# Minibinder variants against a TIGR01741 family protein

The target is a TIGR01741 family protein from Bacillota, possibly a single domain of it.

Target sequence: MEQQMNDLYREIAETINQLIPEDWEDFYFNGEVENGEGGVFFFFRPKNGSEYIYSLDIPNRYDVKDEYDQLEAKLFEVTNDLKNLFLENGQEPWFSITMKLTSEGKLNIEYDYTKWRESNFGPSDRLEYWESKYLNTVPQDETDRIKMDKMREFEGYV

Starting binder: QKKRKRRKRIRALILFLYYFKNRYKSIKKRLEEAGGEEAEEIEEELEELEENFEEELIEQLKEIFQ

Predicted complex (target, then binder):
């Protein structure tokens, strides 16, 4: 199991490297996958840049549609393979995976087992929460702040 | 502030379209591999997805242009 996990981590990282259209300093990857539903995305920081670029903006921002679609589909498939590996080995399935990788090769993997499907929080809520957690973004207004606090509470009590 | 809320809603729309694409592709693949009663059940699932998509898309667009 561990060797297969490491092979899939490598394939995820290599695919993301191919998806990024310029030199990069680091990226944060997130995958929420179940039975062909959900999705994958990442935020990358360009070399010598200070801001993270959202992966779903790459096709439009860099004018790369066909190559992006094929590689994104591969990233989604490999992430599903990783979750299926957990299922096949009788492990508790995670809700999502987060991978951070630096250009120096420092890798960090975190799994989220929170039962978000038992909540009223949708995909856009979870994206905003994930950004606040990993990218240190701040809420846009009081409504968002209250929502992020409720999501933090939900994660801590379940 | 209005501009930031619109960008947030556009990002939510992009994410919604992305999730729909993945689910649509998954259902279509299952339909290609199925036959008989299973295919009929999958076709019903696809119709429901398409109807829910249209309803949700309209709601998302209303929120962007409020």
């Amino acid at each position: 199991m561990e060797q297969q996990m490491n092979d899939l981590y490598r394939e995820i990282a290599e695919t993301i490297n191919q998806l990024i259209p310029e030199d990069w300093e680091d990226f944060y990857f997130n995958g929420e996958v179940e039975n062909g539903e959900g999705g994958v995305f990442f935020f990358f920081r360009p070399k010598n840049g200070s801001e993270y670029i959202y992966s779903l903006d790459i096709p439009n921002r860099y004018d790369v549609k066909d190559e992006y679609d094929q590689l994104e589909a591969k990233l989604f498939e490999v992430t599903n393979d990783l979750k299926n590996l957990f299922l096949e080995n009788g492990q508790e399935p995670w809700f999502s995976i987060t991978m951070k990788l630096t250009s120096e090769g420092k890798l960090n993997i975190e799994y989220d087992y929170t039962k978000w499907r038992e909540s009223n929080f949708g995909p856009s809520d979870r994206l905003e929460y994930w950004e606040s957690k990993y990218l240190n973004t701040v809420p846009q207004d009081e409504t968002d702040r209250i929502k992020m606090d409720k999501m933090r509470e939900f994660e801590g009590y379940v | 502030q209005k501009k930031r809320k619109r960008r947030k809603r556009i990002r939510a729309l992009i994410l919604f379209l992305y999730y729909f694409k993945n689910r649509y592709k998954s259902i279509k693949k299952r339909l290609e591999e199925a036959g008989g009663e299973e295919a009929e059940e999958i076709e019903e699932e696809l119709e429901e997805l398409e109807e829910n998509f249209e309803e949700e898309l309209i709601e998302q667009l209303k929120e962007i242009f409020q």

All structures and outcomes here come from a prediction model, and none has been measured in the lab.

## 1. Y19→A

Y19→A ranks lower than the starting design, which remains the template. In the binder's first helix, Y19 hydrogen-bonds to target E32 and lies against G38, G39 and P123. With alanine, the model finds no reliable placement for the binder, perhaps because a methyl group cannot cover that surface.

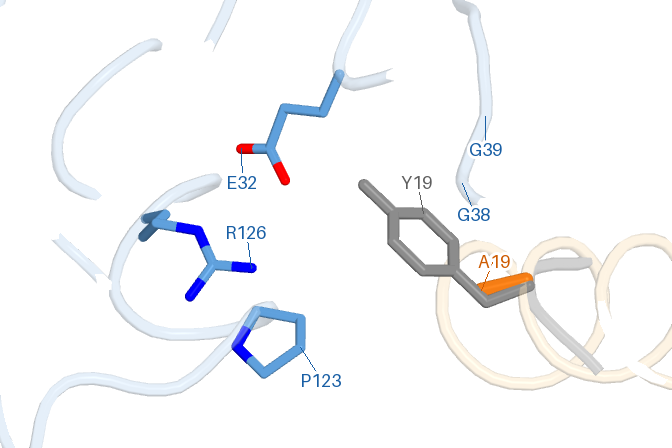
Y19→A near target E32, G38, G39 and P123, with the old side chain gray, the new one orange and target residues blue. Each close-up shows one of several predicted models, with close polar atoms joined by dashes; the discussion ignores those that don't recur across predictions.

## 2. L17→I + Y19→F + R23→N

L17→I + Y19→F + R23→N is a predicted gain and becomes the template. Binder F19 loses the hydrogen bond to target E32 but keeps a ring against G38, G39 and P123. N23 trades arginine's salt bridge with target E37 for a hydrogen bond to the G38 backbone. Position 17 makes no consistent contact either way. Elsewhere the binder gains hydrogen bonds to target S124 and N35 and loses a salt bridge to E72. No single substitution can be credited.

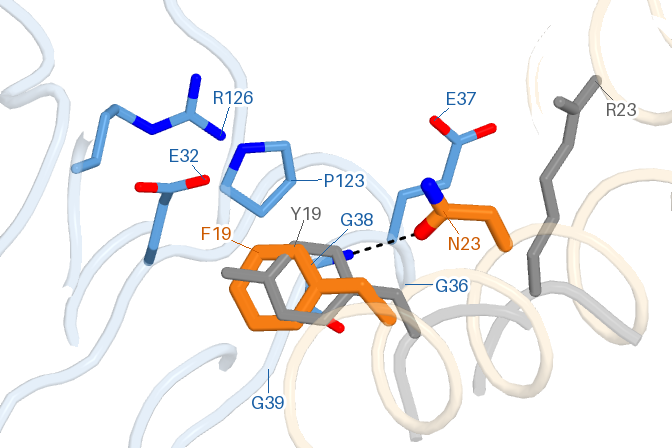
Y19→F + R23→N near target E32, E37, G38 and P123.

## 3. K5→R + A12→E + F19→L

K5→R + A12→E + F19→L scores level with the template and is not kept. Binder R5 retains the salt bridge to target D141, while E12 touches S124 without the former backbone hydrogen bond. L19 still reaches target G38 and P123, though not E32 or G39, suggesting that leucine can do part of the ring's job.

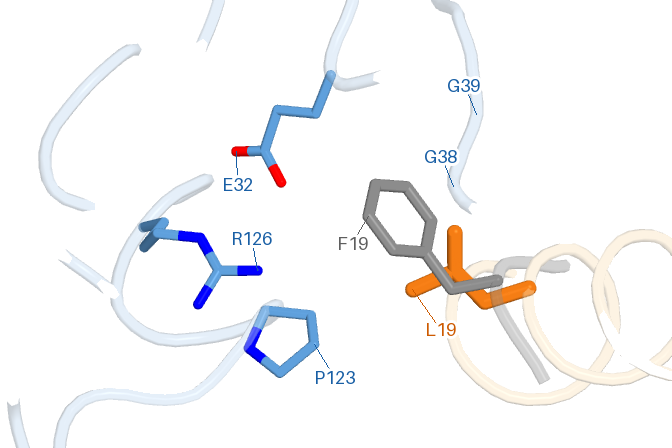
F19→L near target G38, G39 and P123.

## 4. R11→I + F19→W

R11→I + F19→W ranks far lower, so the template stays. Binder R11 normally rests against target F43 and Y54 and pairs with E131. Isoleucine lacks its reach and charge, and tryptophan may crowd the space beside target G38 and P123. The complex becomes too uncertain to tell which change matters.

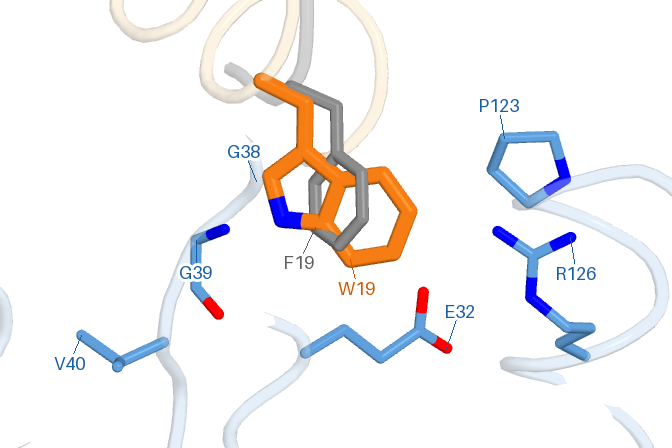
F19→W near target E32, G38, G39 and P123.

## 5. L15→F + Y18→W

L15→F + Y18→W is a large predicted loss and is dropped. In the template, binder L15 sits against target F41, L56 and L127, and Y18 hydrogen-bonds to E72 and the V40 backbone. The variant has no dependable binding mode. Enlarging residues a helical turn apart may overfill the interface, though either could be responsible.

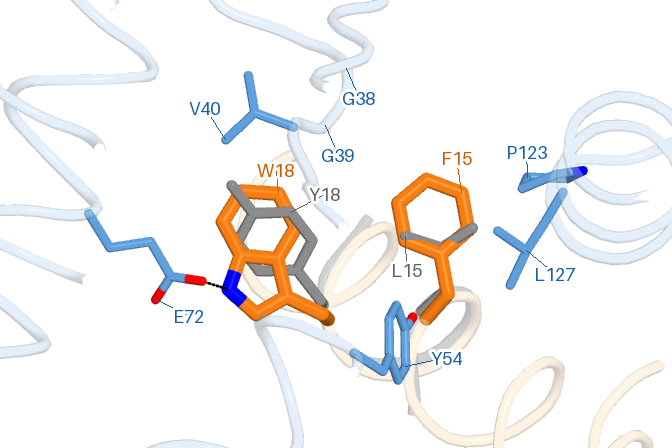
L15→F + Y18→W near target V40, E72, P123 and L127.

## 6. K8→R

K8→R scores above the template and replaces it. Binder K8 touches only Q140 in a target loop. Arginine also reaches T137 and hydrogen-bonds to the V138 backbone. Since the charge is unchanged, the benefit probably comes from its broader, donor-rich guanidinium group.

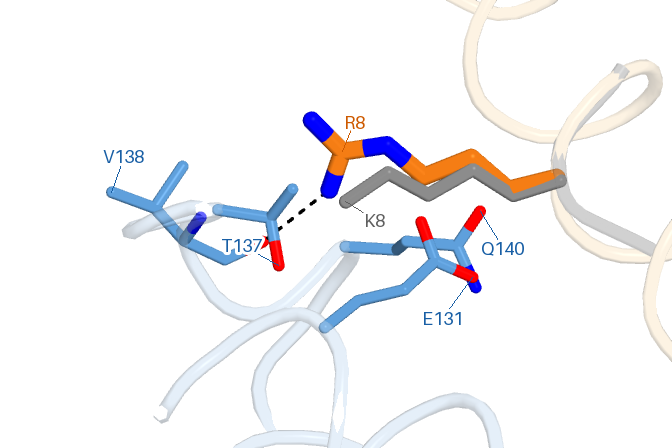
K8→R near target T137, V138 and Q140.

## 7. K5→A

K5→A leaves the ranking about where it was and is not adopted. Binder A5 still touches target Q140 but gives up the salt bridge to D141. That pairing, near the start of the helix, apparently contributes little.

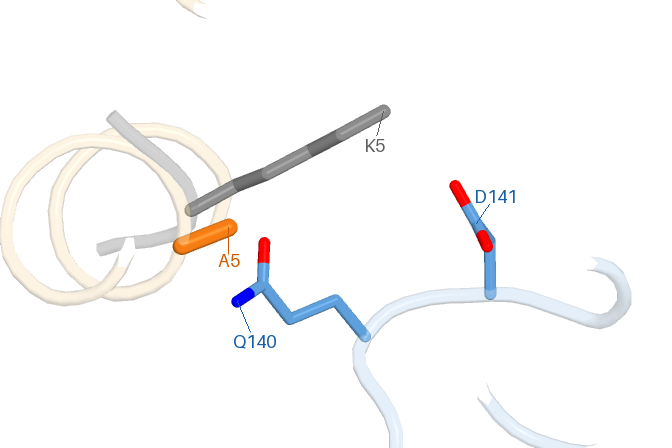
K5→A near target Q140 and D141.

## 8. Y18→F

With Y18→F, the design is much less likely to bind, by the model, and the template stands. The binder's ring still contacts target G39, V40 and E72, but it loses L56 and the hydrogen bonds to E72 and the V40 backbone. Only a hydroxyl is removed, so that group likely anchors the ring between the target's strand and helix.

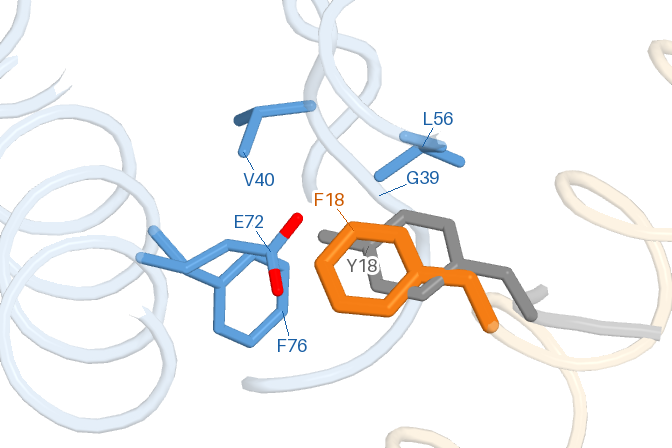
Y18→F near target G39, V40, L56 and E72.

## 9. F16→L

F16→L makes no clear predicted difference, and F16 stays. Either side chain only grazes target S124, consistent with a peripheral position. Contacts from binder L15 to target L56 and from binder Q60 to target S124 disappear without evident cost.

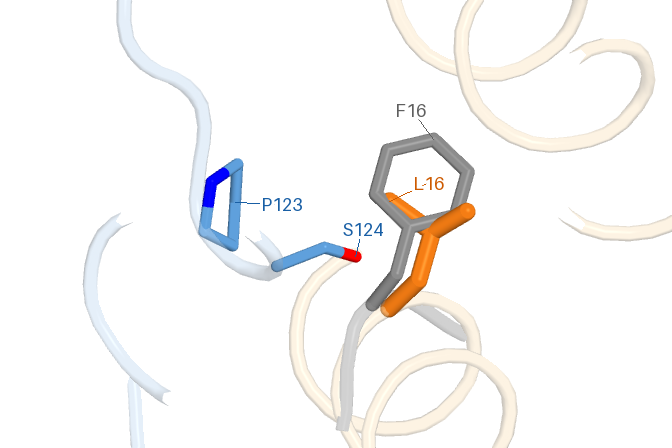
F16→L near target P123 and S124.

## 10. N22→D

N22→D is expected to hurt badly and is discarded. Binder N22 hydrogen-bonds to the target's G38 backbone and touches F76. With aspartate, the model cannot settle on a complex. The shape is similar, but the side chain loses its hydrogen-bond donor and brings negative charge toward an acidic loop, and either change could explain the drop.

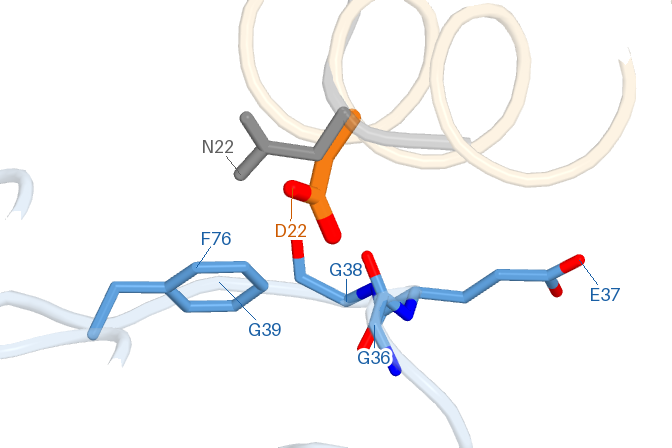
N22→D, overlaid on the template's pose, near target E37, G38 and F76.

## 11. R11→Y + L15→K

R11→Y + L15→K ranks alongside the template, which is retained. Binder Y11 keeps hold of target Y54 but loses F43 and the E131 salt bridge. K15 preserves packing against target F41, P123 and L127, pairs with E32 and hydrogen-bonds to the P123 backbone, although it approaches the like-charged R126. Gains and losses may cancel.

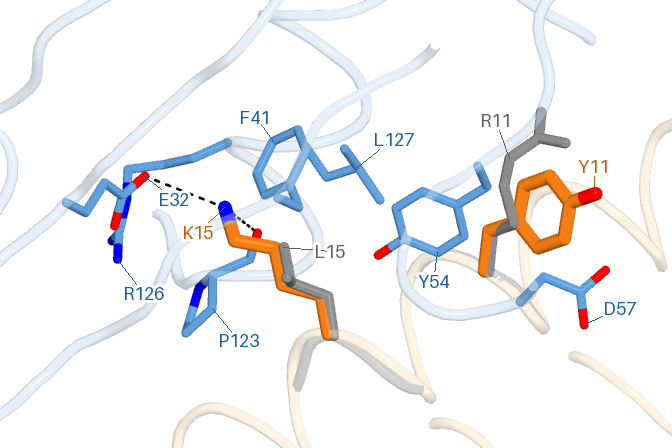
R11→Y + L15→K near target E32, F41, Y54, P123 and R126.

## 12. N23→H + I27→L

N23→H + I27→L scores below the template and is set aside. Binder H23 hydrogen-bonds to target E37 instead of the G38 backbone, and position 27 loses its faint contact with E37. The missing backbone bond is a plausible cause, but neither substitution is tested alone.

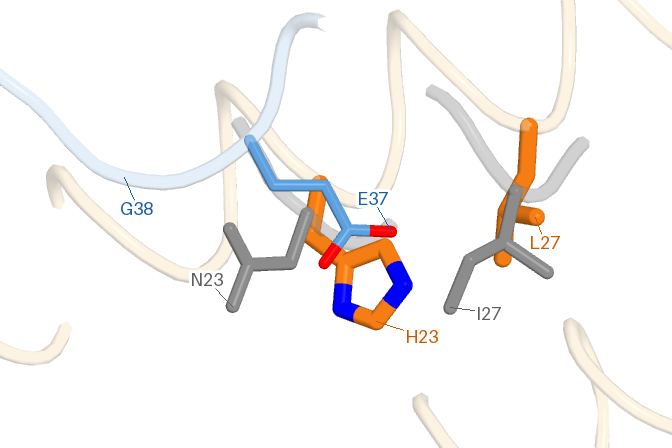
N23→H + I27→L near target E37 and G38.

## 13. Y18→D

Y18→D is a predicted loss, so tyrosine stays. Binder D18 retains contact with target L56, but loses the ring packing and hydrogen bonds and puts a negative charge near E72. This again points to tyrosine's particular fit. The contacts do not explain why phenylalanine fares worse than aspartate.

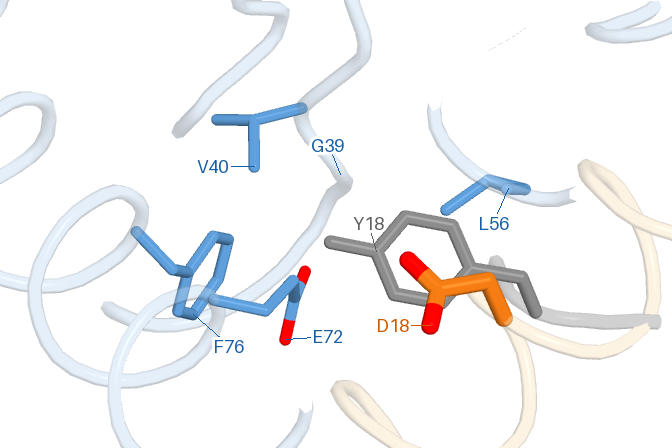
Y18→D near target V40, L56 and E72.

## 14. L15→I

L15→I ranks far below the template and is not carried forward. Binder L15 nestles among target F41, L56, P123 and L127, whereas the isoleucine variant yields no trustworthy pose. The two are equally hydrophobic isomers, so side-chain shape may matter here, but the cause is unresolved.

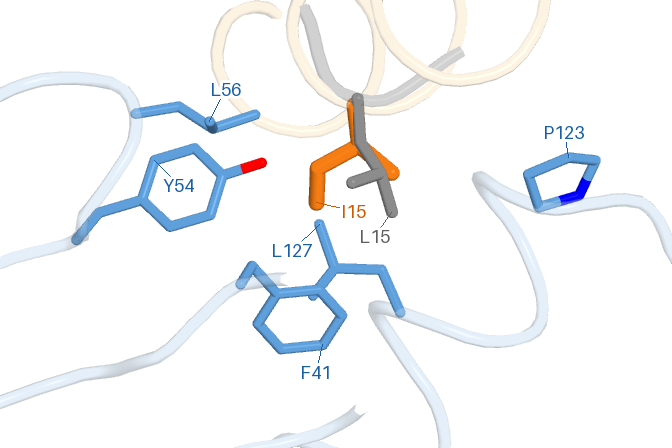
L15→I, overlaid on the template's pose, near target F41, L56, P123 and L127.

## 15. A12→R + S26→A

A12→R + S26→A is expected to help, and the variant becomes the template. Binder R12 keeps the backbone hydrogen bond to target S124, adds salt bridges to E128 and D144, and hydrogen-bonds to Q140. Binder R9 also pairs with D144. A26 exchanges serine's bond to the target's N35 backbone for packing against G36 and E37. Arginine suits this acidic patch, but either substitution may contribute.

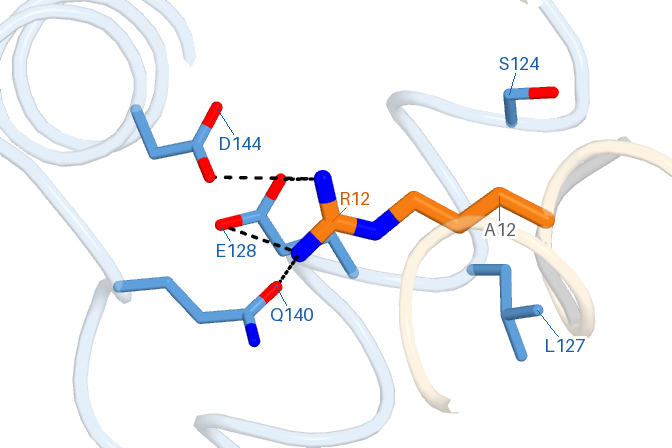
A12→R near target S124, E128, Q140 and D144.

## 16. I14→V

I14→V is neutral in the predictions, leaving the template unchanged. Binder V14 contacts target L56 as isoleucine does, so the extra carbon seems dispensable.

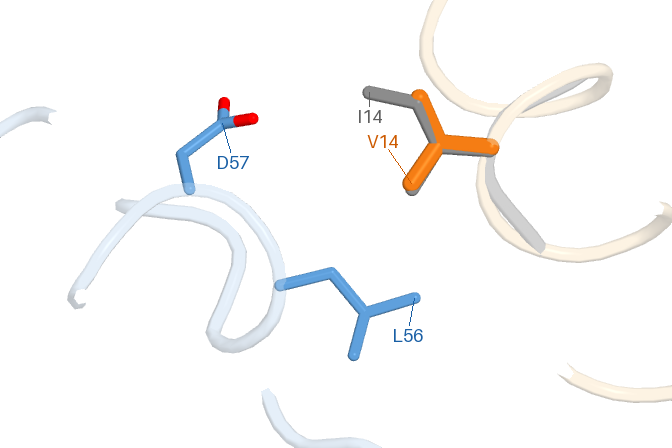
I14→V near target L56 and D57.

## 17. I14→H

I14→H scores about the same as the template, and I14 remains. Binder H14 also rests on target L56. Tolerance of a polar ring suggests a loose contact with little shape preference.

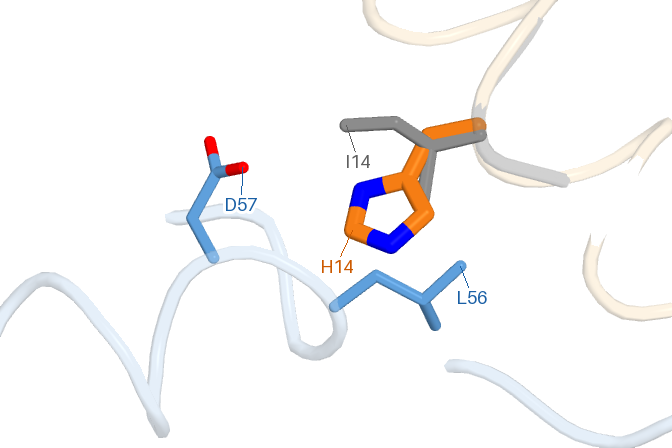
I14→H near target L56 and D57.

## 18. L15→T

L15→T ranks higher and takes over as the template. Binder T15 gives up packing against target F41, L56 and P123, keeps L127 and forms a hydrogen bond to Y54. Binder R11 loses its own bond to Y54 but gains contact with L127, and binder N22 leaves target F76. The new hydrogen bond may outweigh the lost packing. Threonine branches near the backbone as isoleucine does, so branching alone is unlikely to explain the isoleucine result, though that variant had a different template.

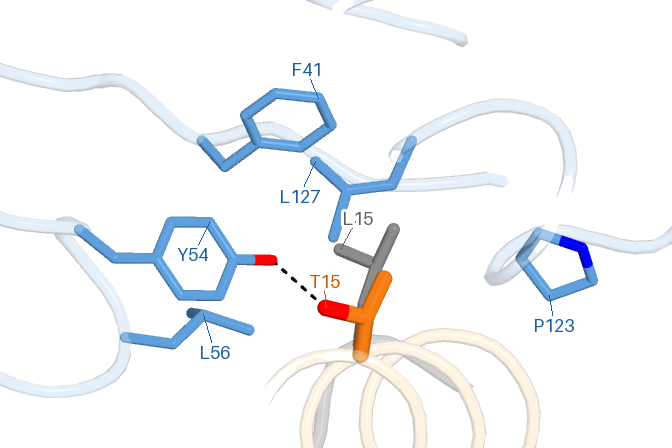
L15→T near target F41, Y54, L56 and L127.

## 19. I14→V + F16→Y

I14→V + F16→Y brings no clear predicted change and is not kept. Binder V14 maintains contact with target L56, and Y16 rests against P123, which phenylalanine only brushes. Both positions again appear permissive.

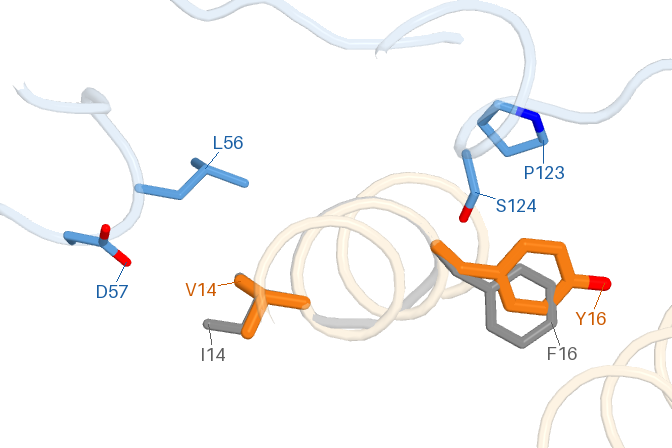
I14→V + F16→Y near target L56, P123 and S124.

## Final design

The best design is the template from variant 18, carrying K8→R + A12→R + L15→T + L17→I + Y19→F + R23→N + S26→A. It ranks far above the start, and the model is confident in its interface.

Final binder: QKKRKRRRRIRRLITFIYFFKNNYKAIKKRLEEAGGEEAEEIEEELEELEENFEEELIEQLKEIFQ

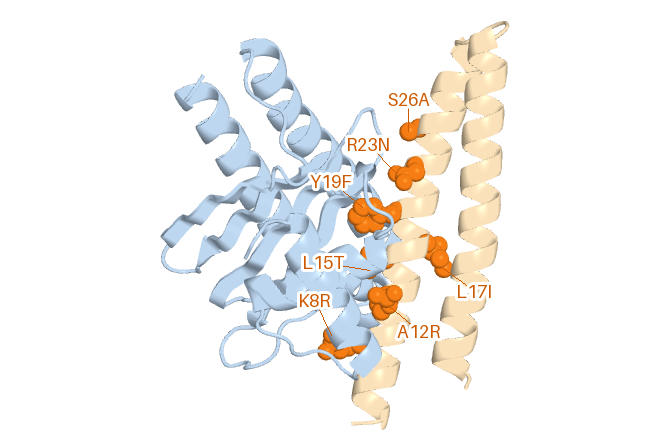
The final complex, with the target pale blue, the binder pale orange and side chains that differ from the start as orange spheres.

## What the predictions favor

The predictions favor one face of the binder's first helix, combining ring packing with well-placed hydrogen bonds. Binder position 18 prefers tyrosine, bonded to target E72 and the V40 backbone. Position 19 suits phenylalanine against target G38, G39 and P123. Asparagines at 22 and 23 engage the target's G38 backbone, and position 15 does best with threonine bonded to target Y54.

Earlier in the helix, binder R8 reaches the target's V138 backbone, while R11 and R12 meet acidic target residues, including E131 and E128. Arginine's benefit is isolated only at position 8. Binder positions 5, 14 and 16 tolerate the alternatives tried.

The binder changes to avoid are phenylalanine or aspartate at 18, aspartate at 22, alanine at 19 and isoleucine at 15. Larger rings at 15, 18 and 19 are also suspect, though they are tested only in combinations. Even conservative substitutions at the center of this interface can carry a large predicted cost.